Researcher: The site is a greasy patch of helix and loop, bordered by lysines and arginines, so a binder has both hydrocarbon and charge to accommodate. The target is a transposase IS204/IS1001/IS1096/IS1165 zinc-finger domain-containing protein from Eubacteriales, possibly just one domain of it.

Target sequence: MLYLDDIKVEFESQGFKGTHIGISPDKDKSVLFLESVRSTQTVWCPYCGDSVYIYENGQVKLKDIPIQRGTTHIWNFFIHRYQCNCCHETFTEEIPFKYPGTRITYRAANRIKGFLQQKIVMNQYKRINPKTHDKMCLGIYFFIWF

Starting minibinder, 67 residues: QNPYEGAAEMAQNPDFRIIFGPIFKAYGKTFDQAVAWARRKAEEADDPDDSFEARMNVVADFLALPN

Computed backbone of the complex, before any changes:
Amino acid sequence: MLYLDDIKVEFESQGFKGTHIGISPDKDKSVLFLESVRSTQTVWCPYCGDSVYIYENGQVKLKDIPIQRGTTHIWNFFIHRYQCNCCHETFTEEIPFKYPGTRITYRAANRIKGFLQQKIVMNQYKRINPKTHDKMCLGIYFFIWF
Amino acid sequence: QNPYEGAAEMAQNPDFRIIFGPIFKAYGKTFDQAVAWARRKAEEADDPDDSFEARMNVVADFLALPN
């Protein structure tokens, strides 16, 4: 398994374990299911610093780089919602893979930005040098879904 | 829908605007300009093959335009 092995170290270092990849019945989506494996003994209330317990589980979905052309690839996180034993405030487990303000992974956002920049440079180069073959700008053929 | 309509829709998307804001600024373009340009191109297009890759190519074409 190339895809799961390639990203395993990244999400395990952040307290998540990839369990499997599911394909939608229409074959238009692929989903990597990720479970939190963080111990509550390592989590502290951000308001008062006291211990917490898991009161609820939740799900967060982020769009990631497609693993097949023409499909949308999703990271589906099963996360914990915590409540402080002291002040009773609640908070949700953070996911360090999300591009701020979006539901896109950092790696997908960075890959999409790179693709766009390379395409723009190629188009500008062709305008200045109209007889030059496209391969001079790079043999990049990325396929990224939103 | 054609890829120009798709690009206009994508250029209105809040996630897209957050991710690509700095690139648009670097090329001296705005998202509203992209939407208007793509909608004009969509009126002339007869290509039904909308895809993410096609939409990104349309955006790249827009960003490569001279200011």

Modeller: Every structure here is a computed estimate, as is every gain, loss or tie; nothing is measured. Each trial mutates the binder and is compared with the parent sequence, the best design so far.

Researcher: The first mutation is asparagine 57 to histidine, in helix 4. The asparagine only grazes target Phe115 and Lys119.

Modeller: It ranks worse, with no reliable placement on the target. The ring may fit poorly, but such faint original contacts explain little.

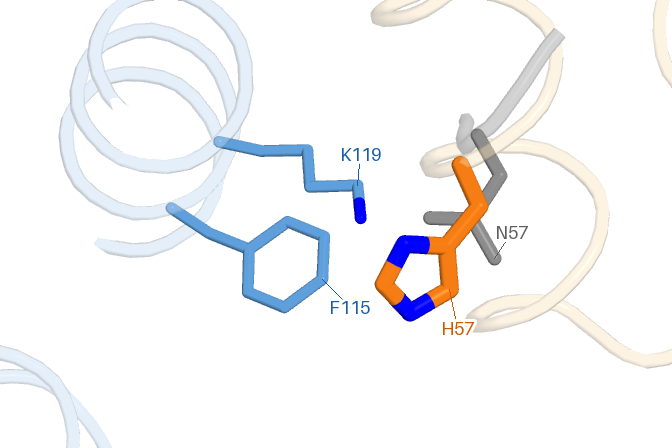
Asparagine 57 to histidine near target Phe115 and Lys119, with the old side chain gray, the new one orange and target residues blue. Each close-up shows one of several predicted models, with close polar atoms joined by dashes; only those that persist from model to model count as bonds in the text.

Researcher: What about glutamate 53 to isoleucine, alanine 60 to tryptophan and alanine 64 to glutamine together?

Modeller: Glu53 forms a salt bridge with target Arg69, and Ala60 rests on Lys119. Ala64 touches Asn123 and hydrogen-bonds through its backbone to Arg127. The trio ranks worse, and its docking is uncertain. Lost charge pairing or added bulk could be responsible.

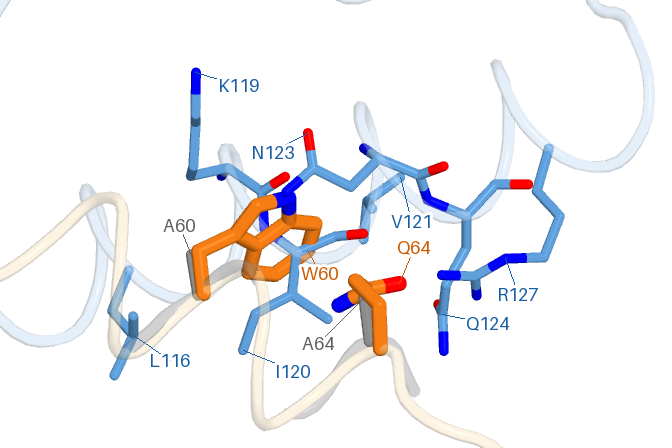
Alanine 60 to tryptophan and alanine 64 to glutamine, overlaid on the parent's pose near target Lys119, Asn123 and Arg127.

Researcher: Take isoleucine 18 to tyrosine, tyrosine 27 to leucine and leucine 63 to glutamate.

Modeller: Ile18 lies against the target's Gly101 and Thr102, Tyr27 against Ile120 and Gln124, and Leu63 against Leu116 and Ile120. This ranks far worse, with no dependable complex. Putting charge against hydrocarbon at 63 is a plausible cause, though this trial cannot isolate it.

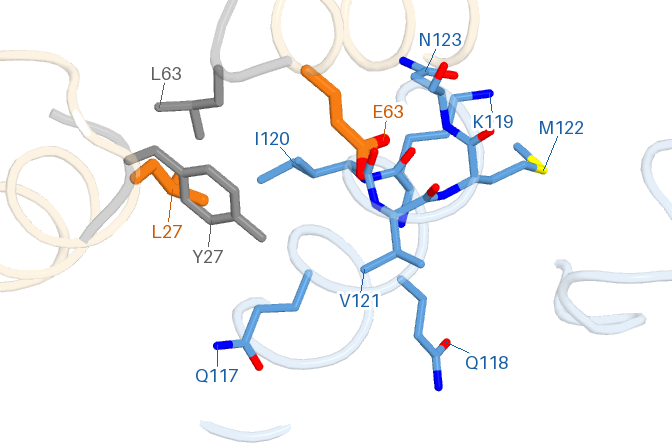
Leucine 63 to glutamate and tyrosine 27 to leucine, overlaid on the parent's pose near target Ile120 and Asn123.

Researcher: And isoleucine 19 to leucine, isoleucine 23 to leucine and glutamate 53 to valine?

Modeller: Ile19 nestles among target Tyr99, Thr102, Ile104, Ala109 and Lys113. Ile23 also meets Lys113, and Glu53 pairs with Arg69. The variant ranks worse and has no clear position. Shifted branching may spoil the fit, or the missing salt bridge may matter.

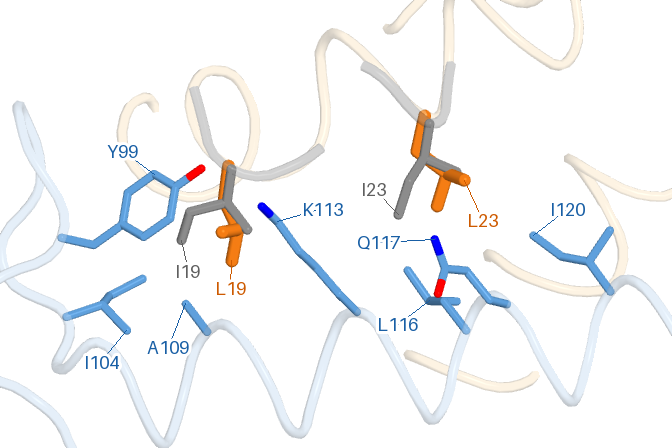
Isoleucine 19 to leucine and isoleucine 23 to leucine near target Tyr99, Ile104 and Lys113.

Researcher: How does alanine 60 to isoleucine do alone, where the methyl group meets target Lys119?

Modeller: It ranks worse. No trustworthy arrangement emerges, but I infer that the helices sit too close here for a branched side chain.

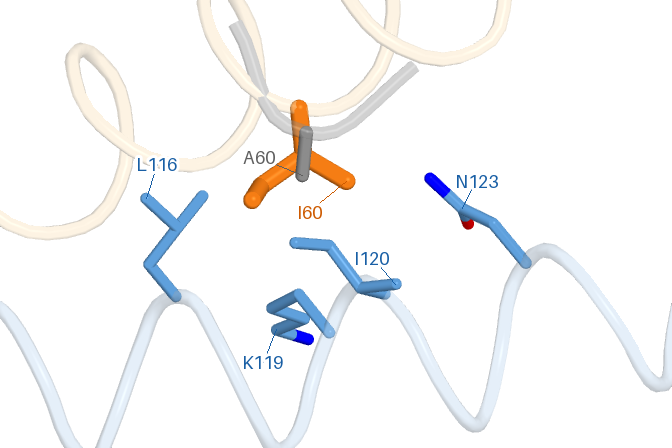
Alanine 60 to isoleucine near target Leu116, Lys119 and Ile120.

Researcher: Consider isoleucine 19 to methionine, phenylalanine 52 to tyrosine and alanine 60 to phenylalanine.

Modeller: Ile19 occupies the pocket around target Ile104, Phe52 touches Ile112, and Ala60 faces Lys119. Together the mutations rank far worse, leaving the complex unresolved. Crowding at 60 would agree with the previous trial, but the others may contribute.

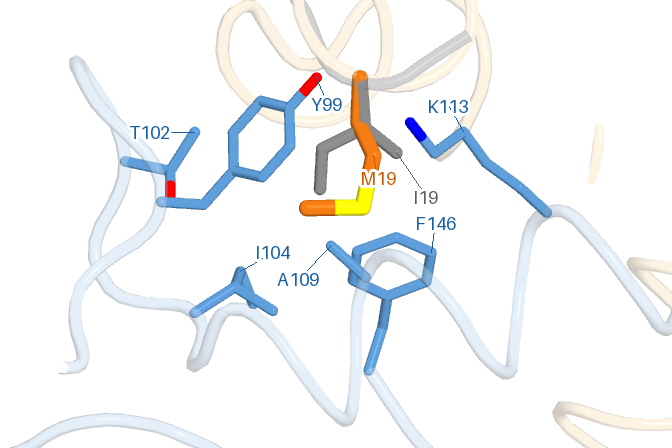
Isoleucine 19 to methionine, overlaid on the parent's pose near target Tyr99, Ile104 and Ala109.

Researcher: What happens with phenylalanine 20 to leucine? That helix 2 ring contacts target Ile112, Lys113 and Leu116.

Modeller: It ranks far better and becomes the parent sequence. Leu20 touches only Leu116, so its own contacts don't explain the gain. Perhaps a smaller hydrophobic side chain lets the binder's helices settle more comfortably. Binder Glu53, for example, now lies on target Phe115 and pairs with Lys119.

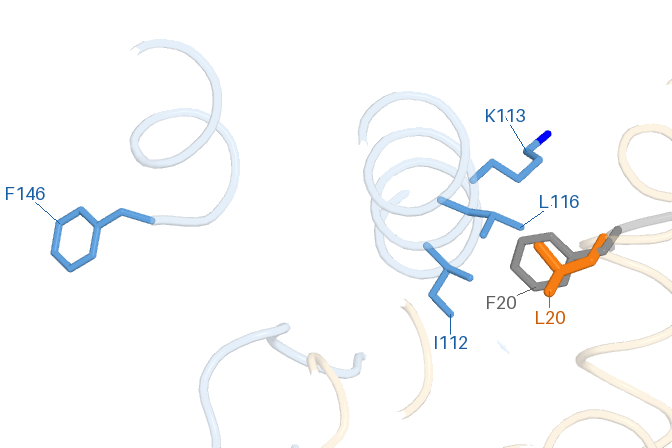
Phenylalanine 20 to leucine near target Ile112, Lys113 and Leu116.

Researcher: On that parent, what of aspartate 15 to arginine, isoleucine 18 to leucine and glutamate 53 to glutamine?

Modeller: Asp15 sits on target Thr102 and Ile104, Ile18 on Tyr99, Gly101 and Thr102, and Glu53 on Phe115 and Lys119. The set ranks far worse, without a credible docking. Removing acids and adding arginine probably suits this positively charged site badly.

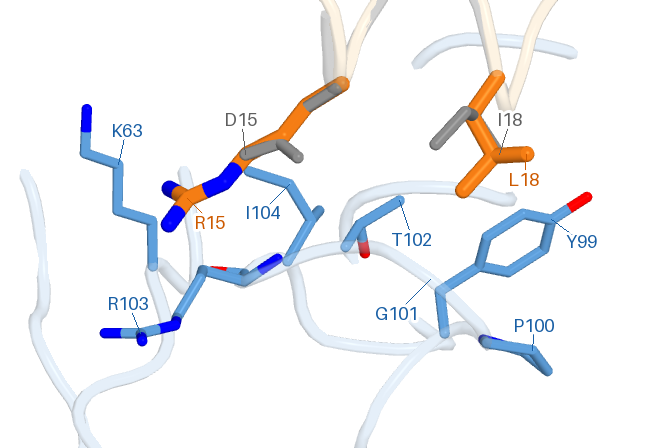
Aspartate 15 to arginine and isoleucine 18 to leucine, overlaid on the parent's pose near target Gly101, Thr102 and Arg103.

Researcher: Next is methionine 56 to glutamine, at a position covering target Phe115 and Leu116.

Modeller: The ranking is about the same, so the parent stays. Gln56 keeps Phe115 but loses Leu116, as do binder Ile23 and Leu63, and binder Ile18 leaves Gly101. New contacts may compensate: binder Phe16 reaches target Ile104, Ile19 reaches Thr102, and Phe52 reaches Pro66.

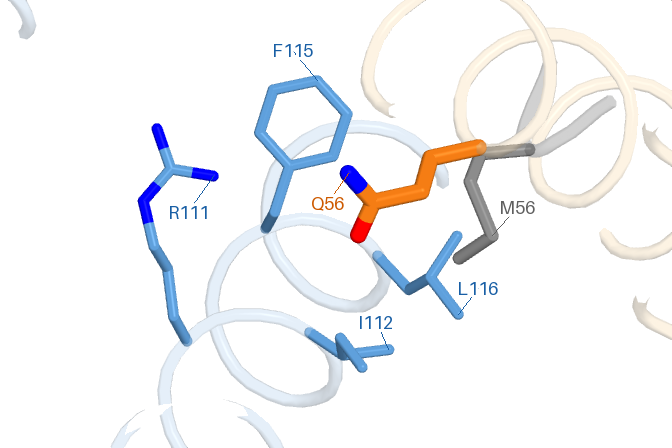
Methionine 56 to glutamine near target Phe115 and Leu116.

Researcher: Suppose we combine aspartate 15 to valine, aspartate 50 to tyrosine and alanine 60 to glutamine.

Modeller: Asp15 touches target Thr102 and Ile104, Asp50 is in a loop with no lasting target contact, and Ala60 meets Lys119 and Ile120. The result ranks far worse, and the binder sits differently. Val15 retains only Thr102, while neither Tyr50 nor Gln60 engages steadily. Lost negative charge or crowding at 60 might displace it.

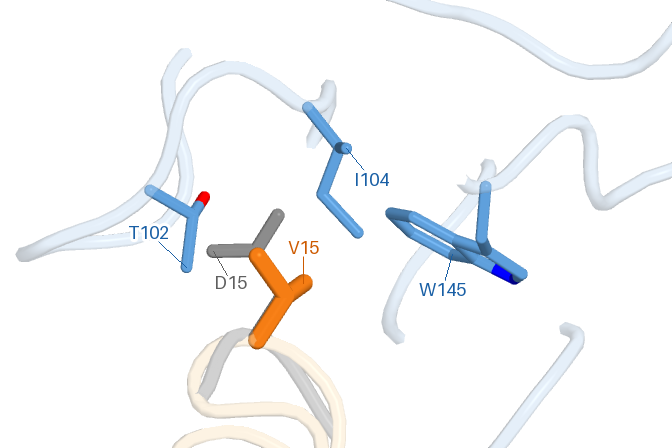
Aspartate 15 to valine near target Thr102 and Ile104, with the parent overlaid on the new pose.

Researcher: And aspartate 15 to leucine by itself, against the same target Thr102 and Ile104?

Modeller: That ranks worse. Leucine keeps both contacts, but binder Ile18 loses target Gly101 and Ile19 loses Tyr99. Packing gained on target Ile112, Phe115 and Lys119 apparently doesn't compensate. The carboxylate may offer this loop, which carries Arg103, something hydrocarbon cannot.

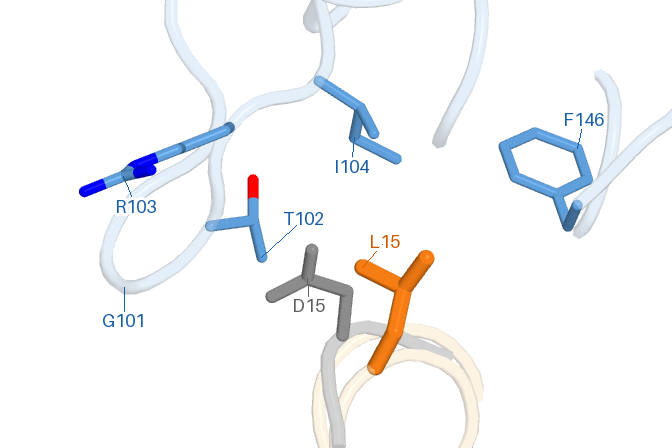
Aspartate 15 to leucine near target Thr102, Arg103 and Ile104.

Researcher: What does leucine 63 to glutamate do alone, where the leucine covers target Leu116 and Ile120?

Modeller: It ranks far worse, and no convincing complex forms. Shielding a carboxylate from water between hydrophobic residues is costly, which probably explains this and perhaps the earlier combination containing it.

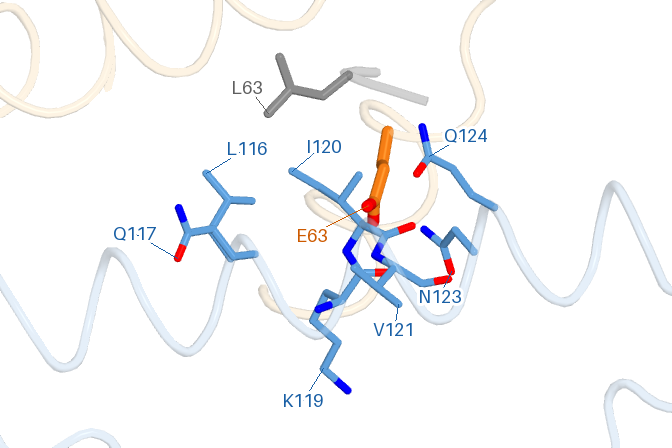
Leucine 63 to glutamate, overlaid on the parent's pose near target Leu116 and Ile120.

Researcher: How about aspartate 15 to glutamine, again beside target Thr102 and Ile104?

Modeller: Glutamine ranks far worse, with the binder's placement in doubt. Polarity alone seems insufficient. Taken with leucine, this suggests that aspartate's charge and short reach suit the loop.

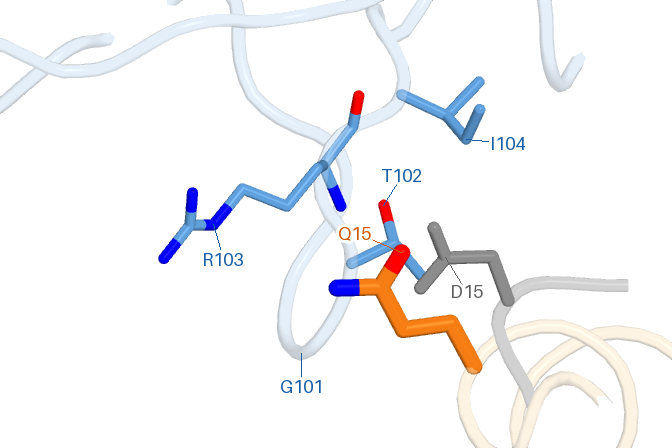
Aspartate 15 to glutamine, overlaid on the parent's pose near target Thr102, Arg103 and Ile104.

Researcher: Then leucine 63 to tryptophan, at the contact with target Leu116 and Ile120?

Modeller: This ranks far worse, although Trp63 touches both. Binder Leu20 gains target Ile112 and Phe24 gains Leu116, while Val59 loses Leu116. The large ring probably disturbs the surrounding packing, so size appears to matter here as well as hydrophobicity.

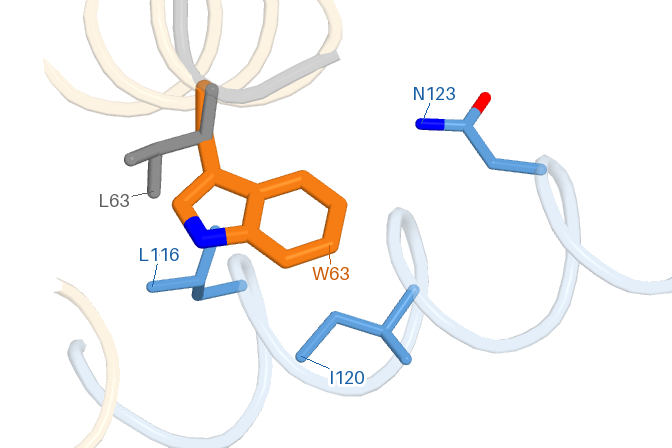
Leucine 63 to tryptophan near target Leu116 and Ile120, with the parent overlaid on the new pose.

Researcher: Consider methionine 56 to valine, asparagine 57 to glutamate and alanine 60 to valine.

Modeller: Met56 covers target Phe115 and Leu116, Asn57 now hydrogen-bonds to Lys119, and Ala60 meets Lys119 and Ile120. The combination ranks far worse. Both valines keep those partners, and Glu57 forms a salt bridge with Lys119. However, binder Asp61 loses its hydrogen bond to target Asn123, and Leu63 leaves Ile120. Valine is branched and a poor helix former, so it may unsettle helix 4.

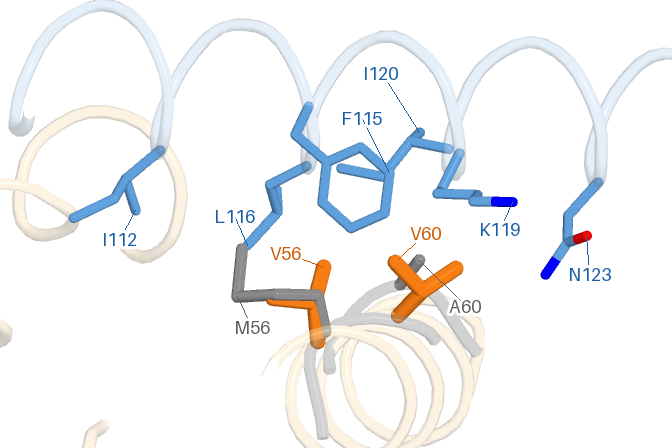
Alanine 60 to valine and methionine 56 to valine near target Phe115, Leu116, Lys119 and Ile120.

Researcher: What of phenylalanine 31 to proline, alanine 34 to valine and phenylalanine 52 to methionine?

Modeller: Phe31 and Ala34, in helix 3, make no sustained target contact, while Phe52 now rests on target Ile67. The variant ranks better, and all three mutations carry forward. Pro31 and Val34 stay off the interface, and Met52 reaches target Ile65, Ile67 and Ile112. Binder Phe16 gains target Ile65 and Ile104, and Ile19 gains Thr102, though Leu20 leaves Leu116. Flexible methionine may fit this hollow better, but the helix 3 mutations could also help through the fold.

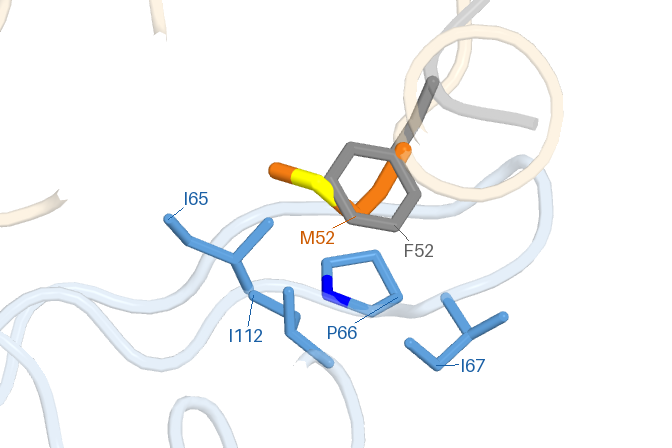
Phenylalanine 52 to methionine near target Ile65, Ile67 and Ile112.

Researcher: From there, how does glutamate 53 to methionine fare?

Modeller: Glu53 now lies against target Ile67 and Phe115, with a backbone-to-backbone hydrogen bond to Ile67. Methionine ranks about level and is not kept. It preserves that bond and the Phe115 contact, trading packing on Ile67 for Gln68, while binder Ala64 loses target Gln124. The charge seems dispensable in this parent, perhaps because the backbone makes the bond.

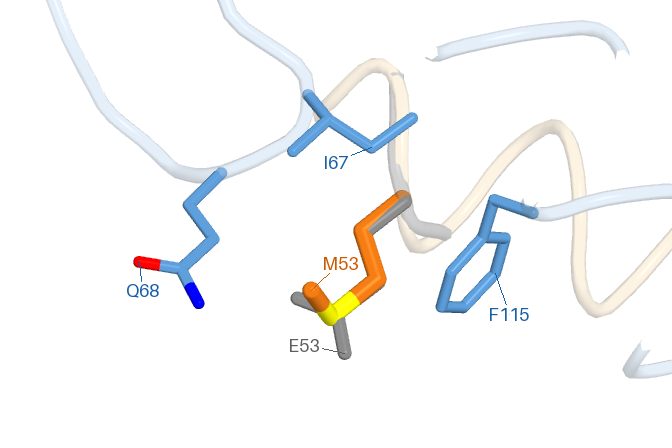
Glutamate 53 to methionine near target Ile67, Gln68 and Phe115.

Researcher: And tyrosine 27 to tryptophan? The tyrosine leans on target Ile120 and Gln124.

Modeller: The ranking hardly changes, and the parent stands. Trp27 keeps both partners and adds Val121, while binder Pro66 loses target Arg127. There seems to be room for a larger ring, with no net benefit.

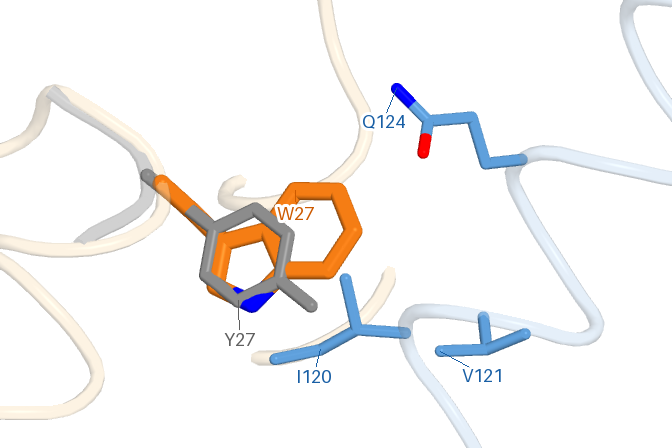
Tyrosine 27 to tryptophan near target Ile120, Val121 and Gln124.

Researcher: Which design is best overall?

Modeller: The one carrying phenylalanine 20 to leucine, phenylalanine 31 to proline, alanine 34 to valine and phenylalanine 52 to methionine. It ranks far better than the start, with a confidently predicted interface.

Final sequence: QNPYEGAAEMAQNPDFRIILGPIFKAYGKTPDQVVAWARRKAEEADDPDDSMEARMNVVADFLALPN

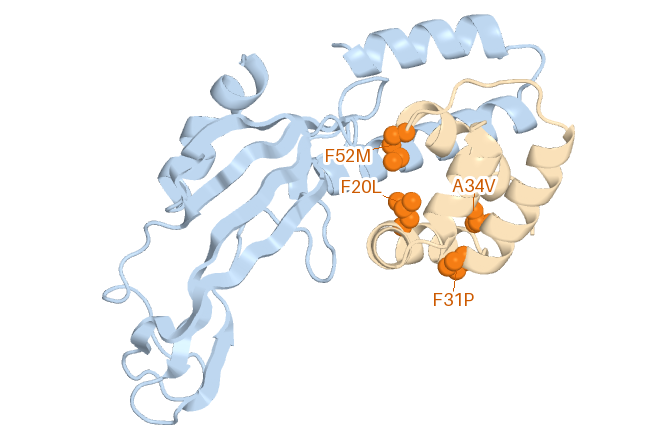
The whole final complex, with the target pale blue, the binder pale orange and side chains that differ from the start as orange spheres.

Researcher: So what does this target want from a binder?

Modeller: The predictions favor moderately sized hydrophobic side chains on helices 2 and 4. Binder Phe16, Ile18 and Ile19 cover the target's loop from Tyr99 to Ile104, and Ile23, Met56, Val59 and Leu63 surround target Leu116. Leucine is preferred to phenylalanine at 20. Methionine at 52 fits against target Ile65, Ile67 and Ile112, though its benefit is not isolated.

Around that core, they favor aspartate at 15, which hydrogen-bonds to the backbone of target Arg103 in the final model. Binder Asp49 pairs with target Arg69, Asp61 bonds to Asn123, and Ala64's backbone bonds to Arg127. There is latitude for tryptophan at 27, methionine at 53 and glutamine at 56. The predictions argue against replacing Asp15, enlarging Ala60, putting histidine at 57, or placing charge or a bulky ring at 63.